Q: What chemical problem does this site pose for a binder?

A: The target, a DUF4242 domain-containing protein, presents strands rich in aromatic side chains, bordered by acidic helices and loops. A binder has to cover that greasy surface while satisfying the polar groups in and around it.

Q: The target sequence is: MPIYYFTFDAIPFSDNPEKKDCAGAYVCCWVDSIDVNFALAKAKGYMNSEGWEVIKVEEQFIATREQYEDDPENEDALECYDEAVSEGESAIFYIWPYDD

The starting nanobody is: ELQLVESGGGLVQAGGSLTVSCAASGFTFSGYAMGWSRQAPGKERELVAGIYILGFTFYADTVKGRFTISRDNAKNTLYLQMNSLKPEDTAMYYCARMGNISPKNRDGAFYWGQGTQVTVSG

The two are predicted to dock like this:
Amino acid sequence: MPIYYFTFDAIPFSDNPEKKDCAGAYVCCWVDSIDVNFALAKAKGYMNSEGWEVIKVEEQFIATREQYEDDPENEDALECYDEAVSEGESAIFYIWPYDD
Amino acid sequence: ELQLVESGGGLVQAGGSLTVSCAASGFTFSGYAMGWSRQAPGKERELVAGIYILGFTFYADTVKGRFTISRDNAKNTLYLQMNSLKPEDTAMYYCARMGNISPKNRDGAFYWGQGTQVTVSG
Repeated sequence: MPIYYFTFDAIPFSDNPEKKDCAGAYVCCWVDSIDVNFALAKAKGYMNSEGWEVIKVEEQFIATREQYEDDPENEDALECYDEAVSEGESAIFYIWPYDD
Repeated sequence: ELQLVESGGGLVQAGGSLTVSCAASGFTFSGYAMGWSRQAPGKERELVAGIYILGFTFYADTVKGRFTISRDNAKNTLYLQMNSLKPEDTAMYYCARMGNISPKNRDGAFYWGQGTQVTVSG
């Protein structure tokens, strides 16, 4: 089954515990799916279940394990790829604070 | 111990260029998004540029086209190239490590360095 990769701009829902300190997130998301339309719906549903509203899709493509292998700087991305293979989805949230 | 140490600040004339650097230690540098914030006297801190681990960058509108953020993961160093400097760019510039929340890493804390002063005259 293909692993689809998305990057999102997202903001926390009002009931997200991160709302207090986080203005937003850039999210890297991996999902297994048979096509891109189901993959996007699955990824947005996963974001919503984690307490985040997707406000923009920045990137999308089919990921391969090869693109992460043999680069120690991609270790976290490789772990997320492998988690999407085994569990169906994975993500990394890079969160940003409010401006002071 | 986590440390972010900025350097390269100084006095520069309007229209000039300057590069500031941030040496990072005490964490896996390549695993975190990084950024630059600035604070002028009497103003709020402003996030001016950010860079993600997979290479995507963003910029505040006030610096877009003039500033370039980059990183060297082999040297654990973050850079900000500032061109076409204006007096309004005068500020203390802070290196920032952003939060990272993933299945394997639950480190959502934000960290800031002590800053390096950039002063633009003219």

How do they meet?

A: All structures and binding changes here are computed, not measured. Numbering runs sequentially along each chain, without an antibody scheme. The binder's CDR3 loop forms backbone hydrogen bonds with target F93 and I95, while CDR2 lies against target Y26, Y94 and W96. This design is the first baseline, and any mutant that improves on the baseline replaces it.

Q: What does I101Y do in CDR3?

A: The mutant is a poorer predicted binder. Binder I101 pairs its backbone with target F93 and rests its side chain on I95. With tyrosine, the complex has no reliable predicted arrangement, so crowding by the ring is only a possible cause.

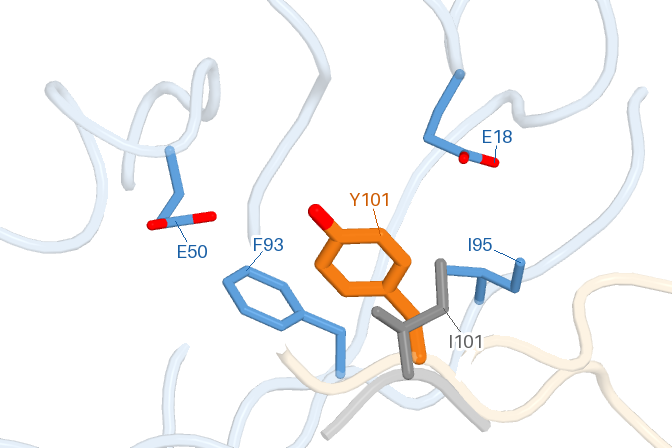
Binder edit I101Y is shown with target E18, E50, F93 and I95, the old side chain gray, the new one orange and target residues blue. Dashes in these pictures mark polar contacts in a single prediction; a bond that most other predictions lack is treated as absent in the text.

Q: And M98I with I101W?

A: That pair is expected to be a weaker binder. In the baseline, these CDR3 residues touch target W96 and I95 respectively. The mutant cannot be placed with confidence, and either edit could be responsible.

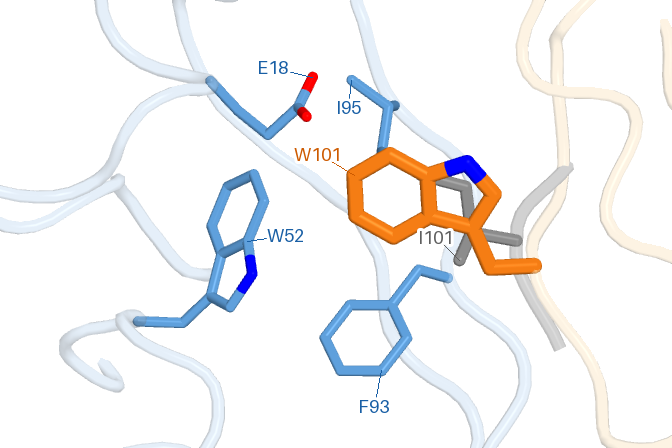
Binder edit I101W appears with target E18, W52, F93 and I95.

Q: What about I53M in CDR2 with F110Y in CDR3?

A: They give a poorer predicted binder. Binder I53 lies against target Y94, and F110 covers target I95, W96 and P97. A flexible chain or an added hydroxyl might disturb these fits, but the mutant's position is too uncertain to tell.

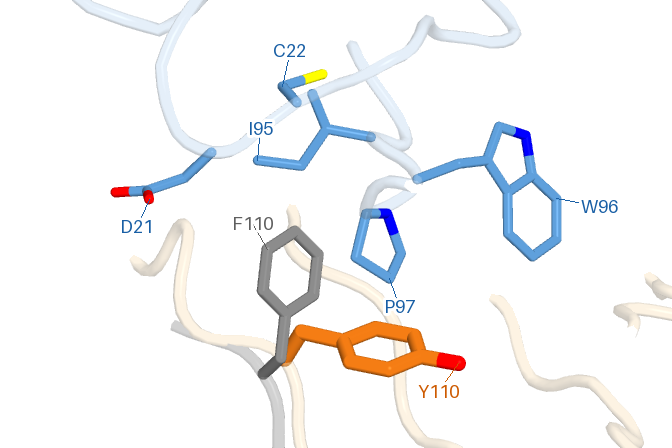
Binder edit F110Y is drawn with target D21, C22, I95, W96 and P97.

Q: How does S102V fare in CDR3?

A: A weaker binder is expected. The serine touches target I92, seemingly a natural partner for valine, yet no dependable binding geometry emerges. The contacts do not explain why.

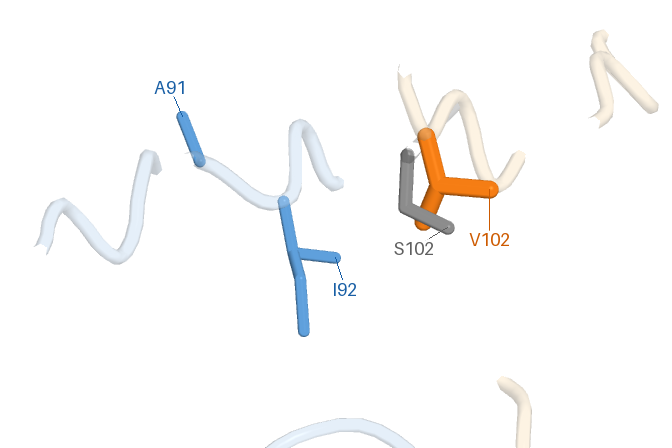
Binder edit S102V sits beside target A91 and I92.

Q: Suppose L54I in CDR2 accompanies I101W?

A: This is a poorer predicted binder, with no trustworthy placement. Originally L54 touches target Y5, and I101 touches target I95. Every mutant with an aromatic at 101 falls behind, hinting that large rings fit badly there.

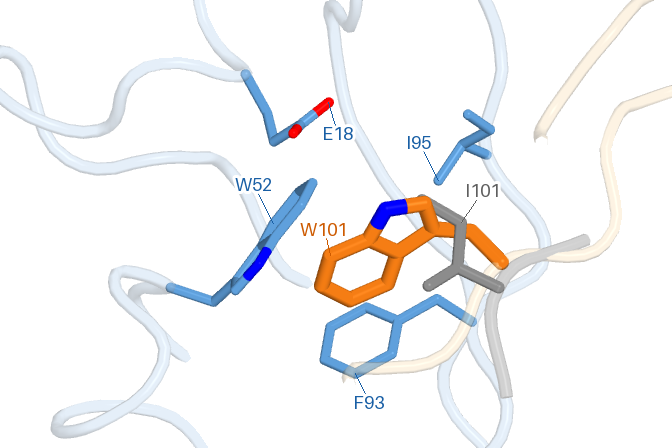
Binder edit I101W is shown among target E18, W52, F93 and I95.

Q: What follows from G99W and F110L, both in CDR3?

A: The mutant is expected to be a weaker binder. Binder G99 hydrogen-bonds to the backbone of target I95, beside F110's contacts with I95 through P97. One edit adds bulk and the other removes a ring, but the resulting contacts are unresolved.

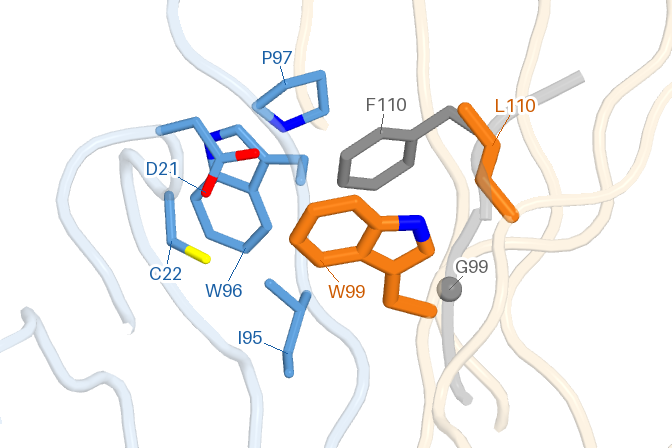
Binder edits G99W and F110L appear with target D21, C22, I95, W96 and P97.

Q: And Y52F with F56T in CDR2?

A: Together they make a poorer predicted binder. Binder Y52 nestles among target Y26, Y94 and W96, hydrogen-bonding to the last, while F56 meets target Y26 and E58. Without the hydroxyl at 52 and the ring at 56, no convincing complex is predicted.

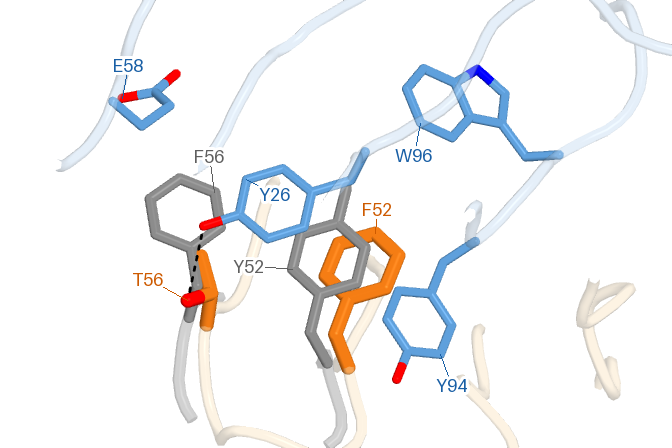
Binder edits Y52F and F56T are drawn with target Y26, E58, Y94 and W96.

Q: What happens with G31S in CDR1 and I53P in CDR2?

A: This is a far better predicted binder and becomes the baseline. Binder G31 only grazes target D76 and Y94, whereas serine hydrogen-bonds to D76. Proline keeps position 53 against target Y94, although binder L54 loses its hold on target Y5. A hydroxyl suits the acidic border, and proline may steady the loop, but this mutant cannot divide the credit.

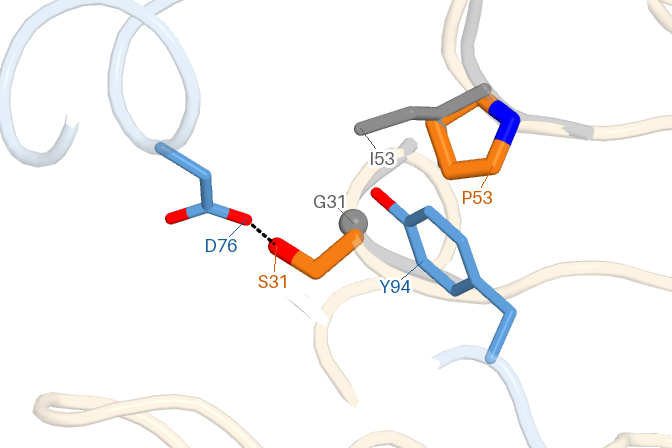
Binder edits G31S and I53P are shown with target D76 and Y94.

Q: On that baseline, what does F110L do alone?

A: It yields a poorer predicted binder. Phenylalanine here spans target C22, I95, W96 and P97, while leucine retains only P97. New contacts elsewhere, from binder L54 to target Y5 and W30 and from binder I101 to target F93, apparently cannot replace the ring's coverage.

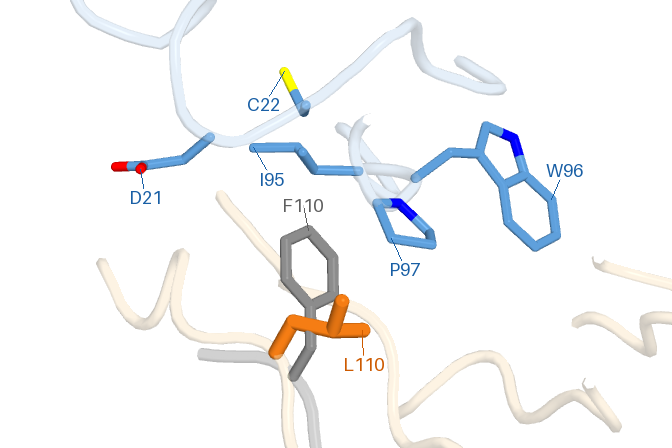
Binder edit F110L appears with target D21, C22, I95, W96 and P97.

Q: What about N100L in CDR3?

A: The mutant is expected to be a stronger binder, so L100 is carried forward. Both side chains lie against target Y94. Leucine probably suits that aromatic ring better because it has no polar amide to strip of water.

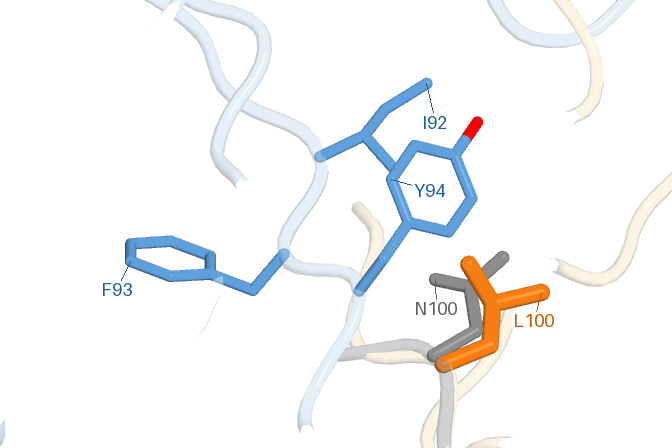
Binder edit N100L sits beside target I92, F93 and Y94.

Q: And the neighbouring edits M98F and G99V?

A: They produce a poorer predicted binder. Position 98 still touches target W96, and valine keeps the backbone bond to target I95 while adding packing there. However, binder Y52 loses both its bond and its packing with W96, and framework R45 stops packing against target D100. The extra bulk may shift the binder.

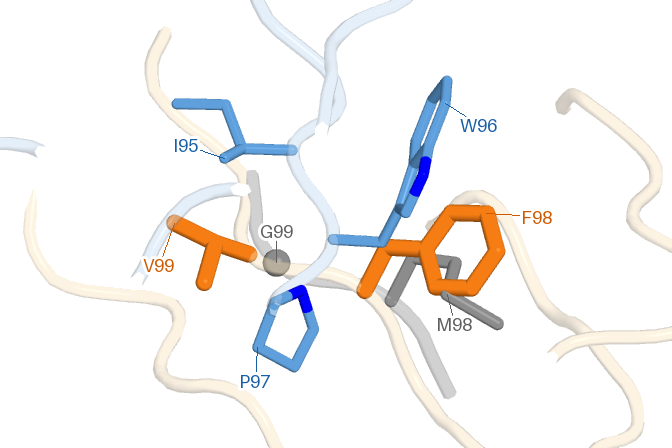
Binder edits M98F and G99V are drawn with target I95, W96 and P97.

Q: How do F56Y and F110W fare together?

A: A weaker binder is expected. Position 56 stays on target Y26. Tryptophan keeps the old contacts, reaches target D21 and C22, and hydrogen-bonds to the I95 backbone. Yet binder Y52 and F58 both lose contact with target W96, which may outweigh those gains.

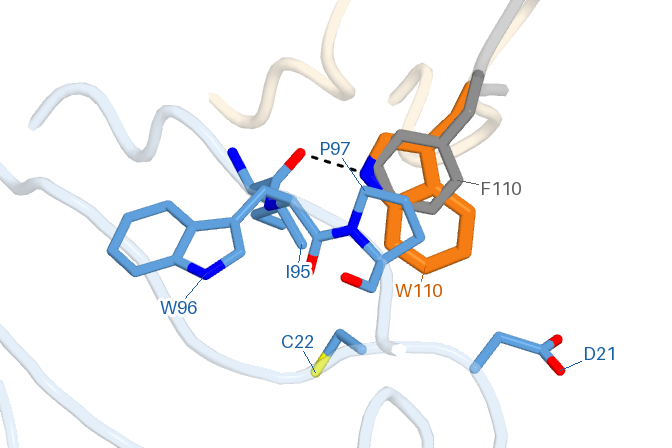
Binder edit F110W is shown with target D21, C22, I95, W96 and P97.

Q: What does F110N do?

A: It makes a poorer predicted binder. Asparagine hydrogen-bonds to the backbone of target I95 and still touches P97, but gives up packing against I95 and W96. Binder R45 also loses its packing with target D100. The new bond seems a poor exchange for a broad nonpolar face.

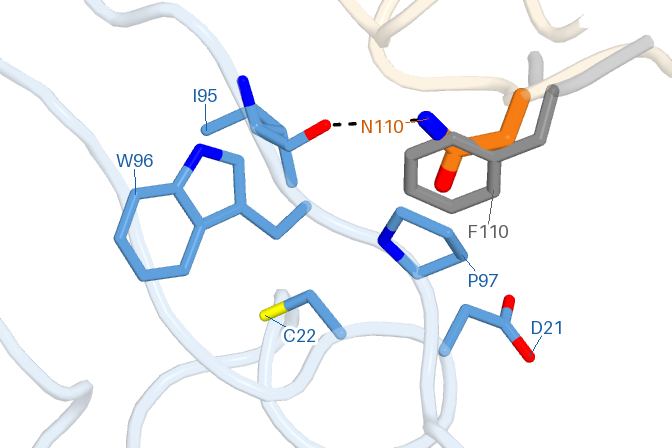
Binder edit F110N appears with target D21, C22, I95, W96 and P97.

Q: What about Y52F with L54P in CDR2?

A: This mutant is a better predicted binder and the new baseline. F52 gives up the hydrogen bond but stays against target Y26, Y94 and W96. Where L54 only brushes target Y5, C28 and N74, proline settles onto C28 and Y94. Binder F110 gains target D21, while binder F58 loses target W96. Proline's compact ring may improve the fit, though neither edit is isolated.

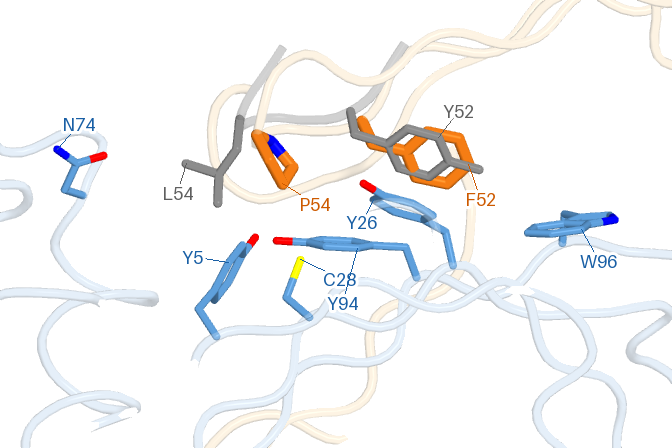
Binder edits Y52F and L54P are drawn with target Y5, Y26, C28, N74, Y94 and W96.

Q: And P53S?

A: The result is expected to be a weaker binder. Serine scarcely reaches target Y94, on which proline rests, and binder P54 loses Y94 too. P53 may therefore help position its neighbour.

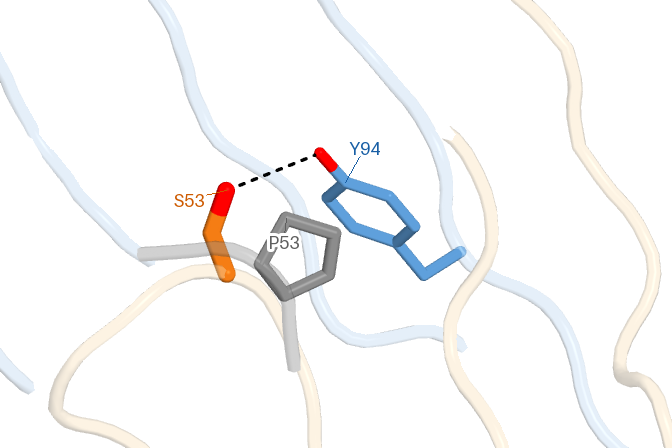
Binder edit P53S is shown beside target Y94.

Q: What comes of P54F with F56S?

A: They give a poorer predicted binder. F54 keeps target C28 and Y94 and adds Y26, but serine at 56 abandons target Y26 and E58 without finding a stable partner. Binder F52 also loses target W96. A ring at 54 apparently cannot substitute for one at 56.

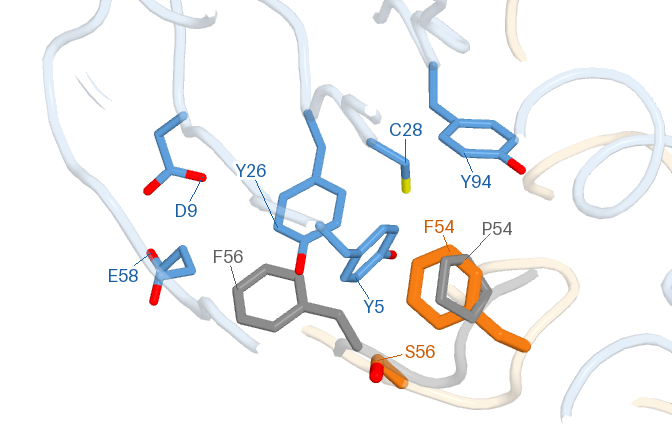
Binder edits P54F and F56S appear with target Y5, D9, Y26, C28, E58 and Y94.

Q: What does P53I, restoring the starting residue, do?

A: It is expected to be a weaker binder. Isoleucine still touches target Y94, but binder P54 no longer does. Since serine causes the same loss, proline's constraint on the backbone probably matters beyond its nonpolar contact.

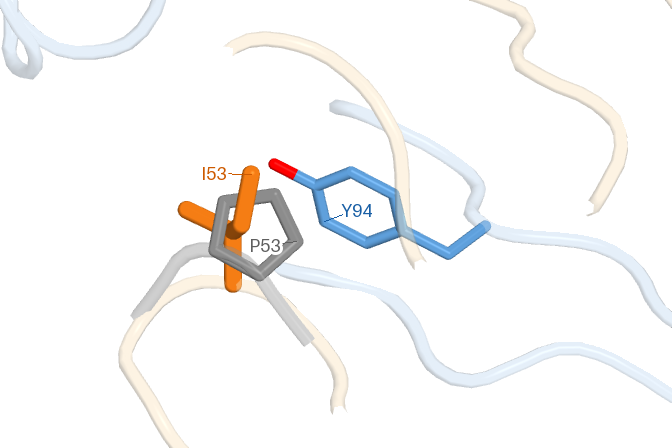
Binder edit P53I is drawn beside target Y94.

Q: Which design ranks highest overall?

A: The one carrying G31S, Y52F, I53P, L54P and N100L. It is a far better predicted binder than the start, with a confidently modelled interface.

Its sequence is: ELQLVESGGGLVQAGGSLTVSCAASGFTFSSYAMGWSRQAPGKERELVAGIFPPGFTFYADTVKGRFTISRDNAKNTLYLQMNSLKPEDTAMYYCARMGLISPKNRDGAFYWGQGTQVTVSG

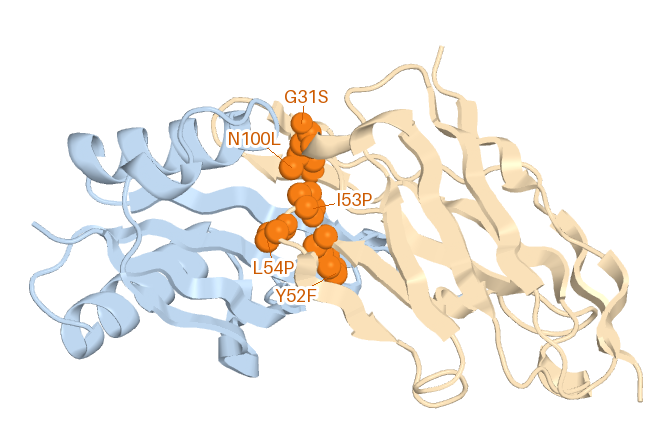
The whole complex shows the target in pale blue and the binder in pale orange, with side chains that differ from the start as orange spheres.

Q: So what does this target want from a binder?

A: The predictions favor close nonpolar cover of target Y26, Y94 and W96. On the binder, that means aromatic rings at 52 and 56, prolines at 53 and 54, leucine at 100, and phenylalanine at 110 spanning target I95 through P97. Single edits support P53, L100 and F110, while the other preferences rest on paired edits.

They also favor keeping binder M98, G99, I101 and S102 along the target strand, where G99 and I101 supply backbone hydrogen bonds. At the acidic border, binder S31, N73 and the R45 backbone bond to target D76, E73 and D100 respectively.

The predictions argue against added bulk along that CDR3 stretch, replacing the rings at 56 or 110 with smaller side chains, and gaining local contacts at the expense of those on target W96.